# Side-chain replacements in a nanobody against a carrier domain-containing protein

The target was a carrier domain-containing protein from Gammaproteobacteria.

Target sequence: MNEGQVIELVKEVLVSDLDEITLETELNEDNWDSLAVVTFIALVNEKYDVVFPADKAIMAETVKDLLI

Starting nanobody, numbered sequentially like the target: QVQLVESGGGVVQPGRSLRLSCAASGSLSSFNLIGWYRQAPGKQRELVASIVVAIDVTNYADSVKGRFTISRDNSKNTMYLQMNSLKPEDTAVYYCYALLIYKLPSGKLALNEYWGQGTQVTVSS

Folding the sequences together gives this model.
């Protein structure tokens, strides 16, 4: 996955939270809860046939951390 | 301590169907994600189908869309994979999977992953 693909996936997960998502956008306990994490993992698999590591998803603190 | 036990694998001819079952020792409703993975010899493990439990949304790999159906019966703590129109490329060990995400006292997330022992599915002409 490239930077634009990750940003678009995060936008889909965080629909109502932020007007603009960038690689520096913070993923914290207010926006990156368990539902957001599993929704992201499911979307990555659905759109790109990629198994995203769950441990990497829960440890992410910015959108950039999802570029793996 | 959660246990996942698969059943229903076997050897079948192309075009036939199989139904896999995964019995959980605990409540399936308590997990964040449940699903099925598979691994063919010499290949990486791949996701076949999953359910995002909280919103009951299903997801499928492109290679199985329209042929496989994931479902669950919460009263039996069992999830299923109905596999129709089987092809030789579906040959793999199939694993049931459950993901639990929980919050630590610090506010950070932690996880547990649970895997079944696997059941062999062989599609041979």
């Amino acid at each position: 996955m490239n930077e634009g693909q990750v940003i678009e996936l995060v936008k889909e997960v965080l629909v109502s939270d932020l007007d603009e998502i960038t690689l520096e956008t913070e993923l914290n306990e207010d926006n990156w809860d368990s539902l957001a994490v599993v929704t992201f993992i499911a979307l990555v698999n659905e759109k790109y046939d990629v198994v995203f590591p769950a441990d990497k998803a829960i440890m992410a603190e910015t959108v950039k951390d999802l570029l793996i | 301590q959660v246990q996942l036990v698969e059943s229903g694998g076997g050897v079948v001819q192309p075009g036939r169907s199989l139904r896999l079952s995964c019995a959980a020792s605990g409540s399936l409703s308590s997990f964040n994600l449940i699903g099925w993975y598979r691994q063919a010899p010499g290949k990486q493990r791949e996701l076949v189908a999953s359910i995002v439990v909280a919103i009951d949304v299903t997801n499928y790999a492109d290679s199985v869309k329209g042929r496989f159906t994931i479902s669950r019966d919460n009263s039996k703590n069992t999830m299923y994979l109905q596999m129709n129109s089987l092809k030789p490329e579906d040959t793999a060990v199939y694993y049931c999977y459950a993901l639990l995400i929980y919050k630590l006292p610090s506010g950070k997330l932690a996880l547990n992953e649970y895997w079944g022992q696997g059941t062999q599915v062989t599609v041979s002409s």

All structures and binding effects described here were computed, and none was measured.

## Ile101 to methionine

Methionine in place of the binder's Ile101 was predicted to bind far worse than the starting design. From CDR3, isoleucine had rested against the target's Ser34, Val37 and Ile58, whereas the variant could not be placed reliably. Both side chains are hydrophobic, so isoleucine's compact, branched shape probably mattered.

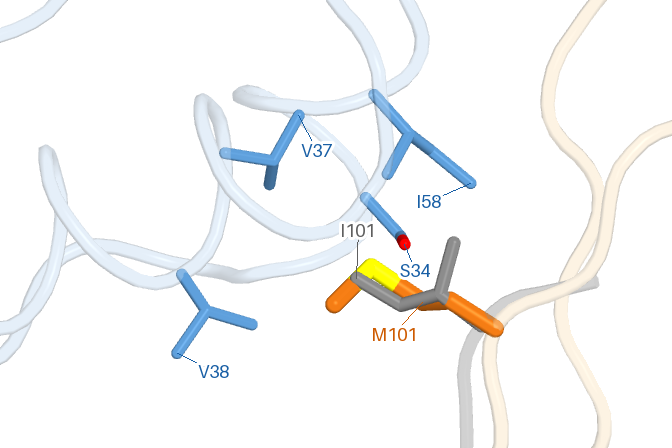
Methionine (orange) in place of Ile101 (gray), with target residues Ser34, Val37, Val38 and Ile58 in blue. Dashes in these pictures mark polar contacts in a single prediction; the description keeps to bonds found in a majority of the models.

## Ile101 to glycine

Glycine in place of Ile101 brought a large predicted loss, and the binder's position became uncertain. Removing the side chain presumably left the target's Val37 and Ile58 uncovered and loosened the loop.

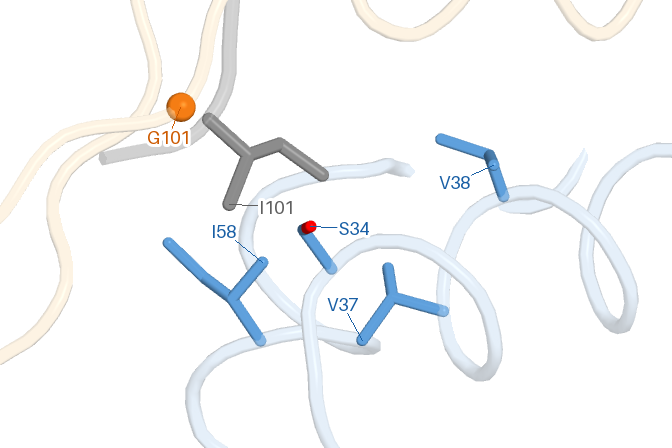
Glycine in place of Ile101, overlaid on the earlier pose near target Ser34, Val37 and Ile58.

## Ile101 to glutamate

Predicted binding was greatly reduced with glutamate in place of Ile101. No dependable complex emerged. A carboxylate is costly to remove from water and probably suited this largely nonpolar patch poorly.

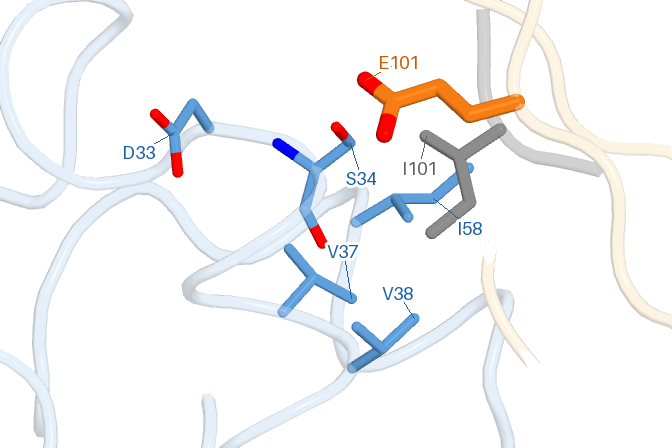
Glutamate in place of Ile101, superimposed on the earlier pose beside target Asp33, Ser34, Val37 and Ile58.

## Leu99 to histidine

Histidine in place of the binder's Leu99, also in CDR3, was predicted to be highly damaging. Leucine had lain against the target's Ala54, but the variant had no trustworthy binding arrangement. A polar ring may have been a poor partner for alanine's methyl group.

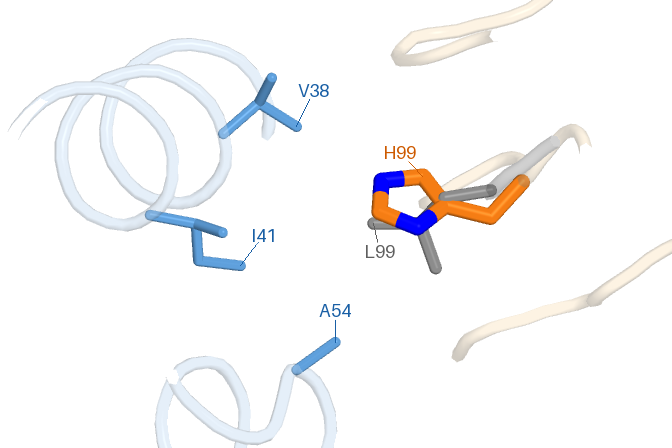
Histidine in place of Leu99, with target Val38, Ile41 and Ala54.

## Leu109 to tyrosine

The modelled interaction got weaker with tyrosine in place of Leu109 in CDR3. Tyrosine kept leucine's contact with the target's Ile58 and also reached Asp33. The added contact evidently did not compensate, perhaps because a flat ring fitted less well than leucine. The starting design remained the incumbent, the best so far.

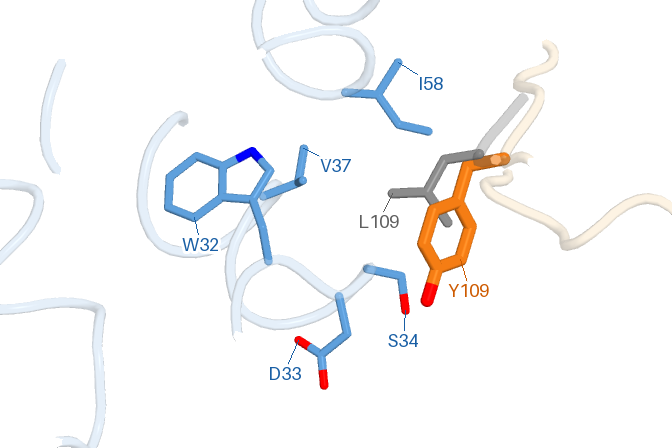
Tyrosine in place of Leu109, near target Trp32, Asp33 and Ile58.

## Asn32 to aspartate

Aspartate in place of Asn32 in CDR1 was predicted to bind better, and this variant became the incumbent. It preserved asparagine's hydrogen bond to the target's Ser34 and also touched Val38. A carboxylate can be a stronger acceptor for a serine hydroxyl than an amide is.

The framework contacts shifted too. The binder's Lys65 gained a salt bridge to the target's Glu46, while the binder's Asp62 lost both a backbone hydrogen bond and an unfavorable like-charge approach to the target's Asp49. The benefit may therefore have been partly indirect.

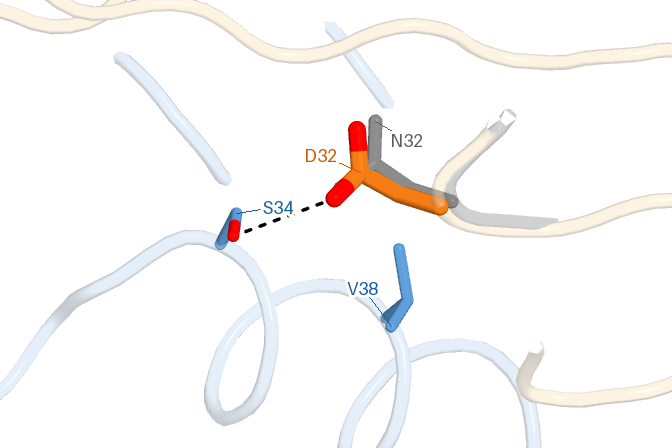
Aspartate in place of Asn32, beside target Ser34 and Val38.

## Asp32 to glutamate

Glutamate in place of the newly adopted Asp32 gave a predicted loss. It still touched the target's Ser34 and Val38, but the hydrogen bond disappeared. Since the charge was unchanged, the extra methylene probably carried the carboxylate out of position, and aspartate stayed.

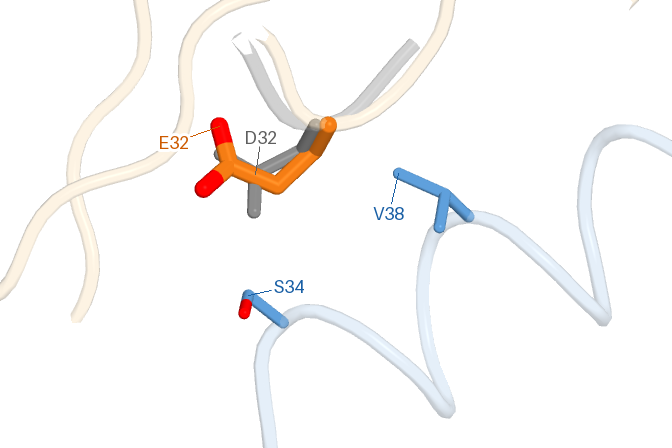
Glutamate in place of Asp32, beside target Ser34 and Val38.

## Leu33 to methionine

Predicted binding was improved by methionine in place of Leu33 in CDR1. Leucine had met the target's Val38, and methionine extended that contact to Ile41. Its longer, flexible chain apparently covered more of the hydrophobic helix face. Met33 joined Asp32 in the incumbent.

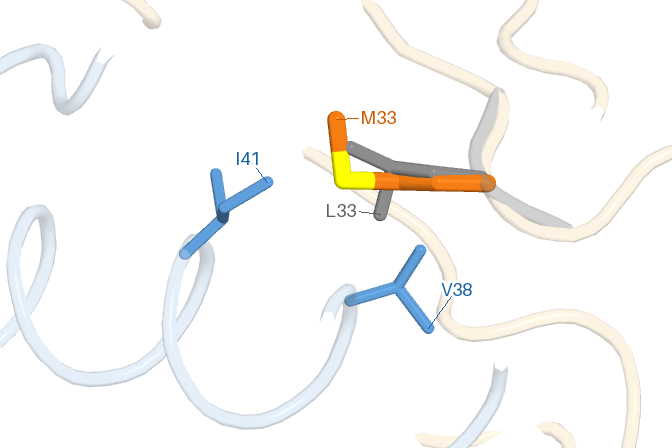
Methionine in place of Leu33, with target Val38 and Ile41.

## Leu111 to phenylalanine

Phenylalanine in place of Leu111 in CDR3 was predicted to be damaging. Leucine had spanned the target's Ala54, Asp55 and Ile58. The ring gave up Ala54, and the binder's Leu109 also lost its hold on Ile58, suggesting that the extra bulk disturbed the neighboring fit.

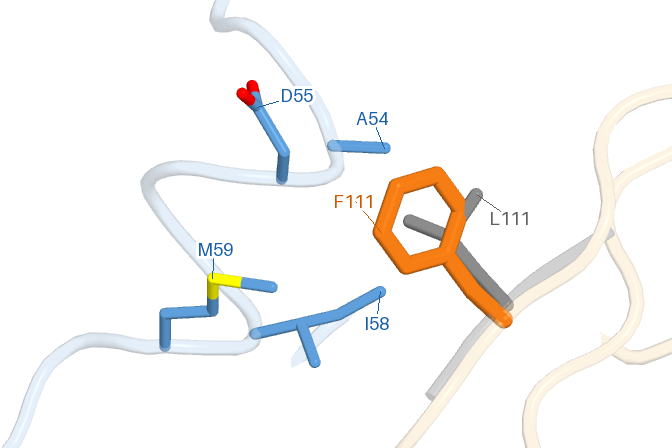
Phenylalanine in place of Leu111, with target Ala54, Asp55, Ile58 and Met59.

## Ser50 to isoleucine

With isoleucine in place of Ser50 in CDR2, the variant was predicted to bind worse. Serine had only grazed the target's Ala42. Isoleucine settled against it, and the binder's Asn59 gained a hydrogen bond to the backbone of that alanine. However, the framework lost its backbone hydrogen bond from Leu47 to target Asn45 and its salt bridge from Lys65 to target Glu46, which probably outweighed the local gains.

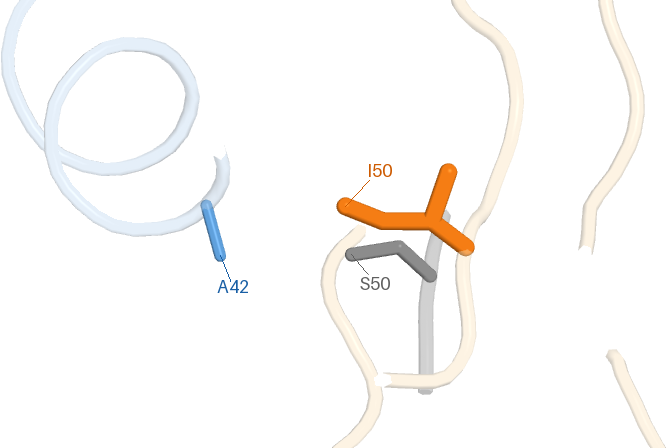
Isoleucine in place of Ser50, opposite target Ala42.

## Ser50 to asparagine

Asparagine in place of Ser50 weakened the modelled interaction. It made no lasting contact with the target, and the backbone hydrogen bond between binder Leu47 and target Asn45 was again lost. With a polar and a nonpolar replacement both costing that bond, serine's small size seemed to be its advantage.

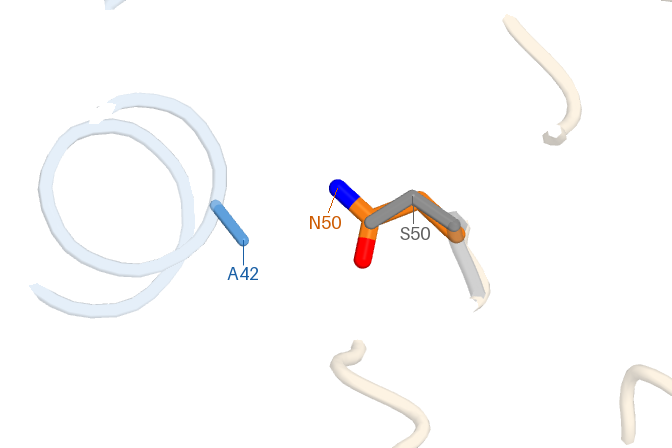
Asparagine in place of Ser50, opposite target Ala42.

## Lys108 to arginine

Arginine in place of Lys108 in CDR3 left predicted binding essentially unchanged. Lysine had only brushed the target's Glu61, and arginine found no steady partner. Nearby opposite charges did not ensure a salt bridge, and the incumbent kept lysine.

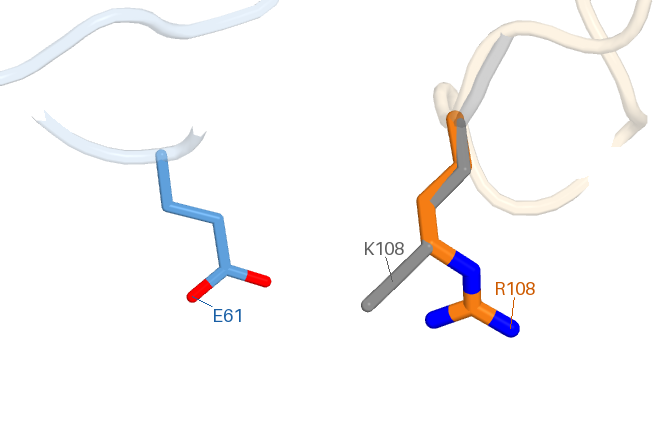
Arginine in place of Lys108, with target Glu61.

## Val52 to isoleucine

Isoleucine in place of Val52 in CDR2 produced a predicted gain. It retained valine's contact with the target's Val38 and added Thr39. The additional carbon plausibly filled space along the helix while preserving the branched shape. This variant, carrying Asp32, Met33 and Ile52, became the incumbent.

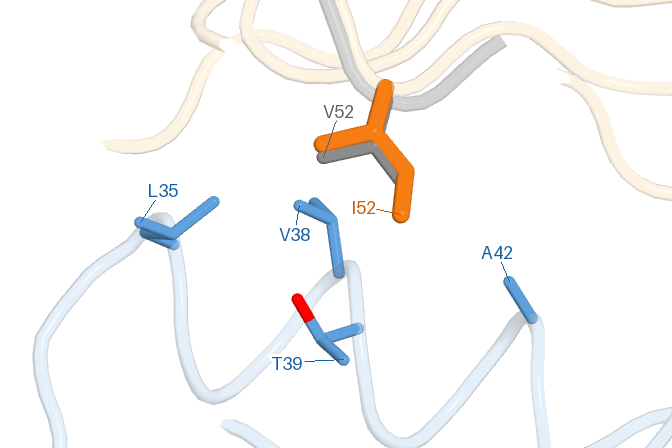
Isoleucine in place of Val52, with target Leu35, Val38, Thr39 and Ala42.

## Ala110 to serine

Serine in place of Ala110 in CDR3 was predicted to be tolerated, with no clear gain, and was not adopted. Both residues made only glancing contact with the target's Ile58, so the hydroxyl apparently had little to engage.

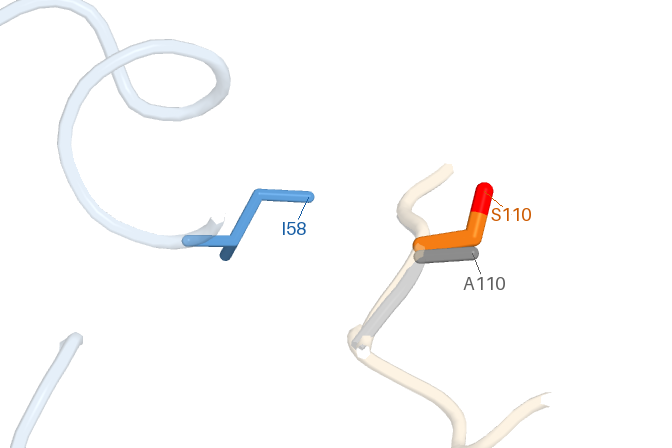
Serine in place of Ala110, near target Ile58.

## Ala110 to glutamate

Predicted binding stayed about the same with glutamate in place of Ala110, and alanine was retained. Contact with the target's Ile58 remained marginal. Tolerance of a larger, charged group suggested that this position faced mostly toward solvent.

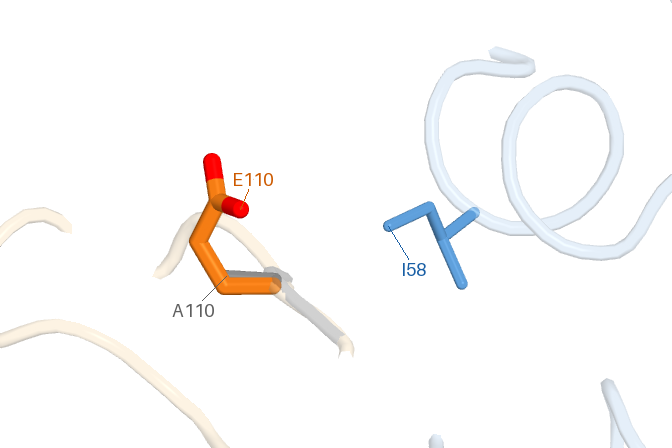
Glutamate in place of Ala110, near target Ile58.

## Leu99 to glutamine

A large predicted loss followed from glutamine in place of Leu99. Where leucine had sat against the target's Ala54, glutamine merely skimmed Val38, Ile41 and Ala54. The binder's Met33, Leu47 and Asn59 lost, respectively, contact with target Ile41, the backbone hydrogen bond to Asn45 and packing against Ala42. Binder Asp62 also drew near the like-charged target Asp49. As with histidine, polarity in this hydrophobic spot seemed to unsettle the wider interface.

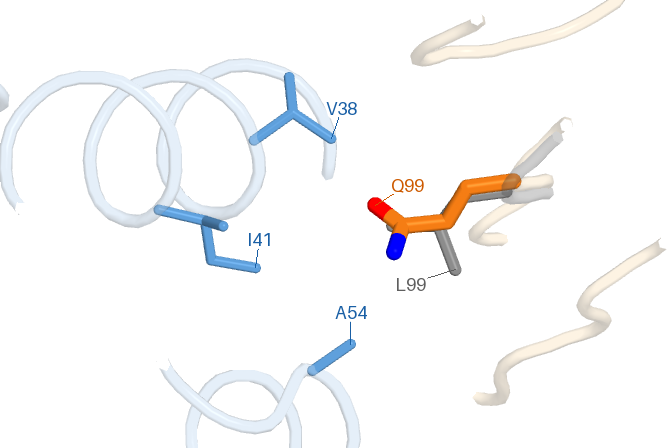
Glutamine in place of Leu99, with target Val38, Ile41 and Ala54.

## Leu109 to valine

Valine in place of Leu109 was predicted to bind much worse. Leucine had leaned on the target's Ile58, while the variant yielded no reliable placement. Valine may have been too short, which together with the tyrosine result pointed to a need for leucine's particular reach and shape.

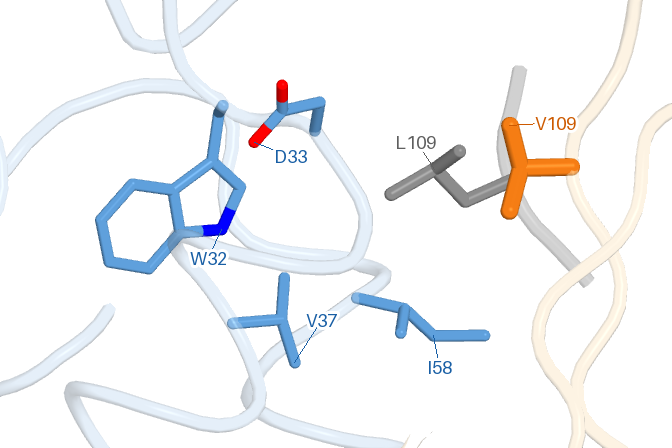
Valine in place of Leu109, overlaid on the earlier pose near target Trp32, Val37 and Ile58.

## Ile101 to phenylalanine

The modelled interaction got much weaker with phenylalanine in place of Ile101. The ring kept isoleucine's contacts with the target's Ser34, Val37 and Ile58 and added Val38. Binder Tyr37 gained contact with target Val51, while binder Met33 lost target Ile41. These contacts did not explain so large a loss, although all the replacements here were consistent with a site closely matched to isoleucine.

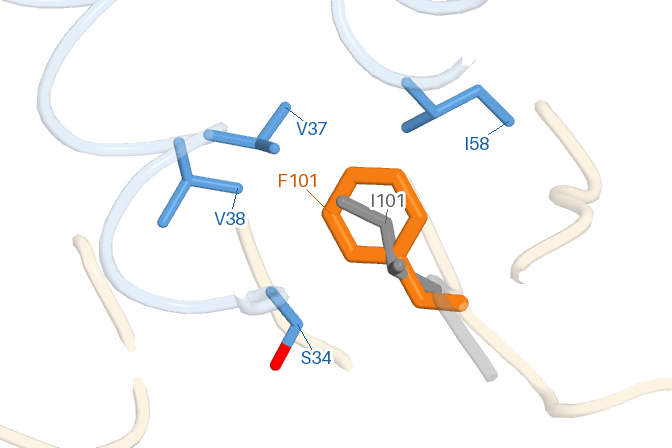
Phenylalanine in place of Ile101, with target Ser34, Val37, Val38 and Ile58.

## Asn59 to methionine

Methionine in place of Asn59 in CDR2 greatly reduced predicted binding. Asparagine had touched the target's Ala42 and hydrogen-bonded to Glu46. Methionine touched both, along with Leu43, but could not donate that bond. Binder Met33 lost target Ile41, binder Leu47 lost its backbone hydrogen bond to target Asn45, and binder Lys65 no longer lay against Glu46. The like-charge approach of binder Asp62 to target Asp49 returned. The amide had probably helped to hold this polar edge in register.

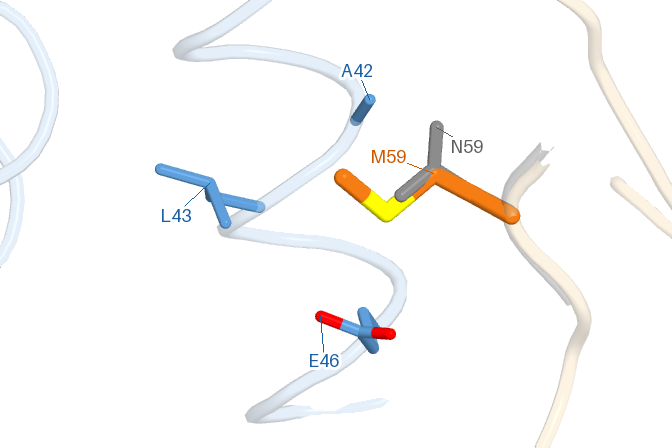
Methionine in place of Asn59, with target Ala42, Leu43 and Glu46.

## The resulting design

The best design combined aspartate in place of Asn32, methionine in place of Leu33 and isoleucine in place of Val52. It was predicted to bind far better than the starting nanobody, with a confidently modelled interface.

Final sequence: QVQLVESGGGVVQPGRSLRLSCAASGSLSSFDMIGWYRQAPGKQRELVASIIVAIDVTNYADSVKGRFTISRDNSKNTMYLQMNSLKPEDTAVYYCYALLIYKLPSGKLALNEYWGQGTQVTVSS

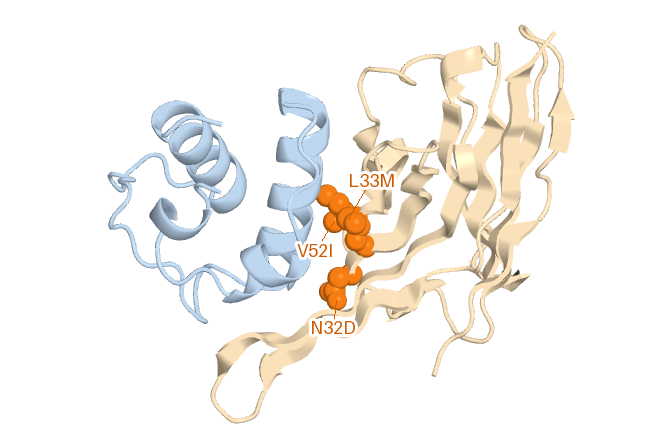
The final complex, with the target pale blue, the binder pale orange and the replaced side chains as orange spheres.

## What this target wants from a binder

The predictions favored closely fitted aliphatic side chains in CDR3: Ile101 against the target's Ser34, Val37 and Ile58, Leu99 against Ala54, Leu109 against Ile58, and Leu111 across Ala54, Asp55 and Ile58. Modest hydrophobic extensions were favored at binder Met33, reaching target Val38 and Ile41, and at binder Ile52, reaching target Val38 and Thr39. The binder's Ile55 covered target Leu35, although no alternative was tried.

Around this core, the preferred polar groups were a short carboxylate at binder position 32 for target Ser34, and an amide at position 59 for target Glu46. The framework contributed a salt bridge from Lys65 to that glutamate and a backbone hydrogen bond from Leu47 to target Asn45. Binder positions 108 and 110 were indifferent to the replacements tried.

The predictions argued against polar groups at binder positions 99 and 101, rings or altered shapes among the CDR3 anchors, a longer acid at 32, a larger residue at 50 and loss of the amide at 59. Added contacts were favored only when the surrounding fit largely survived.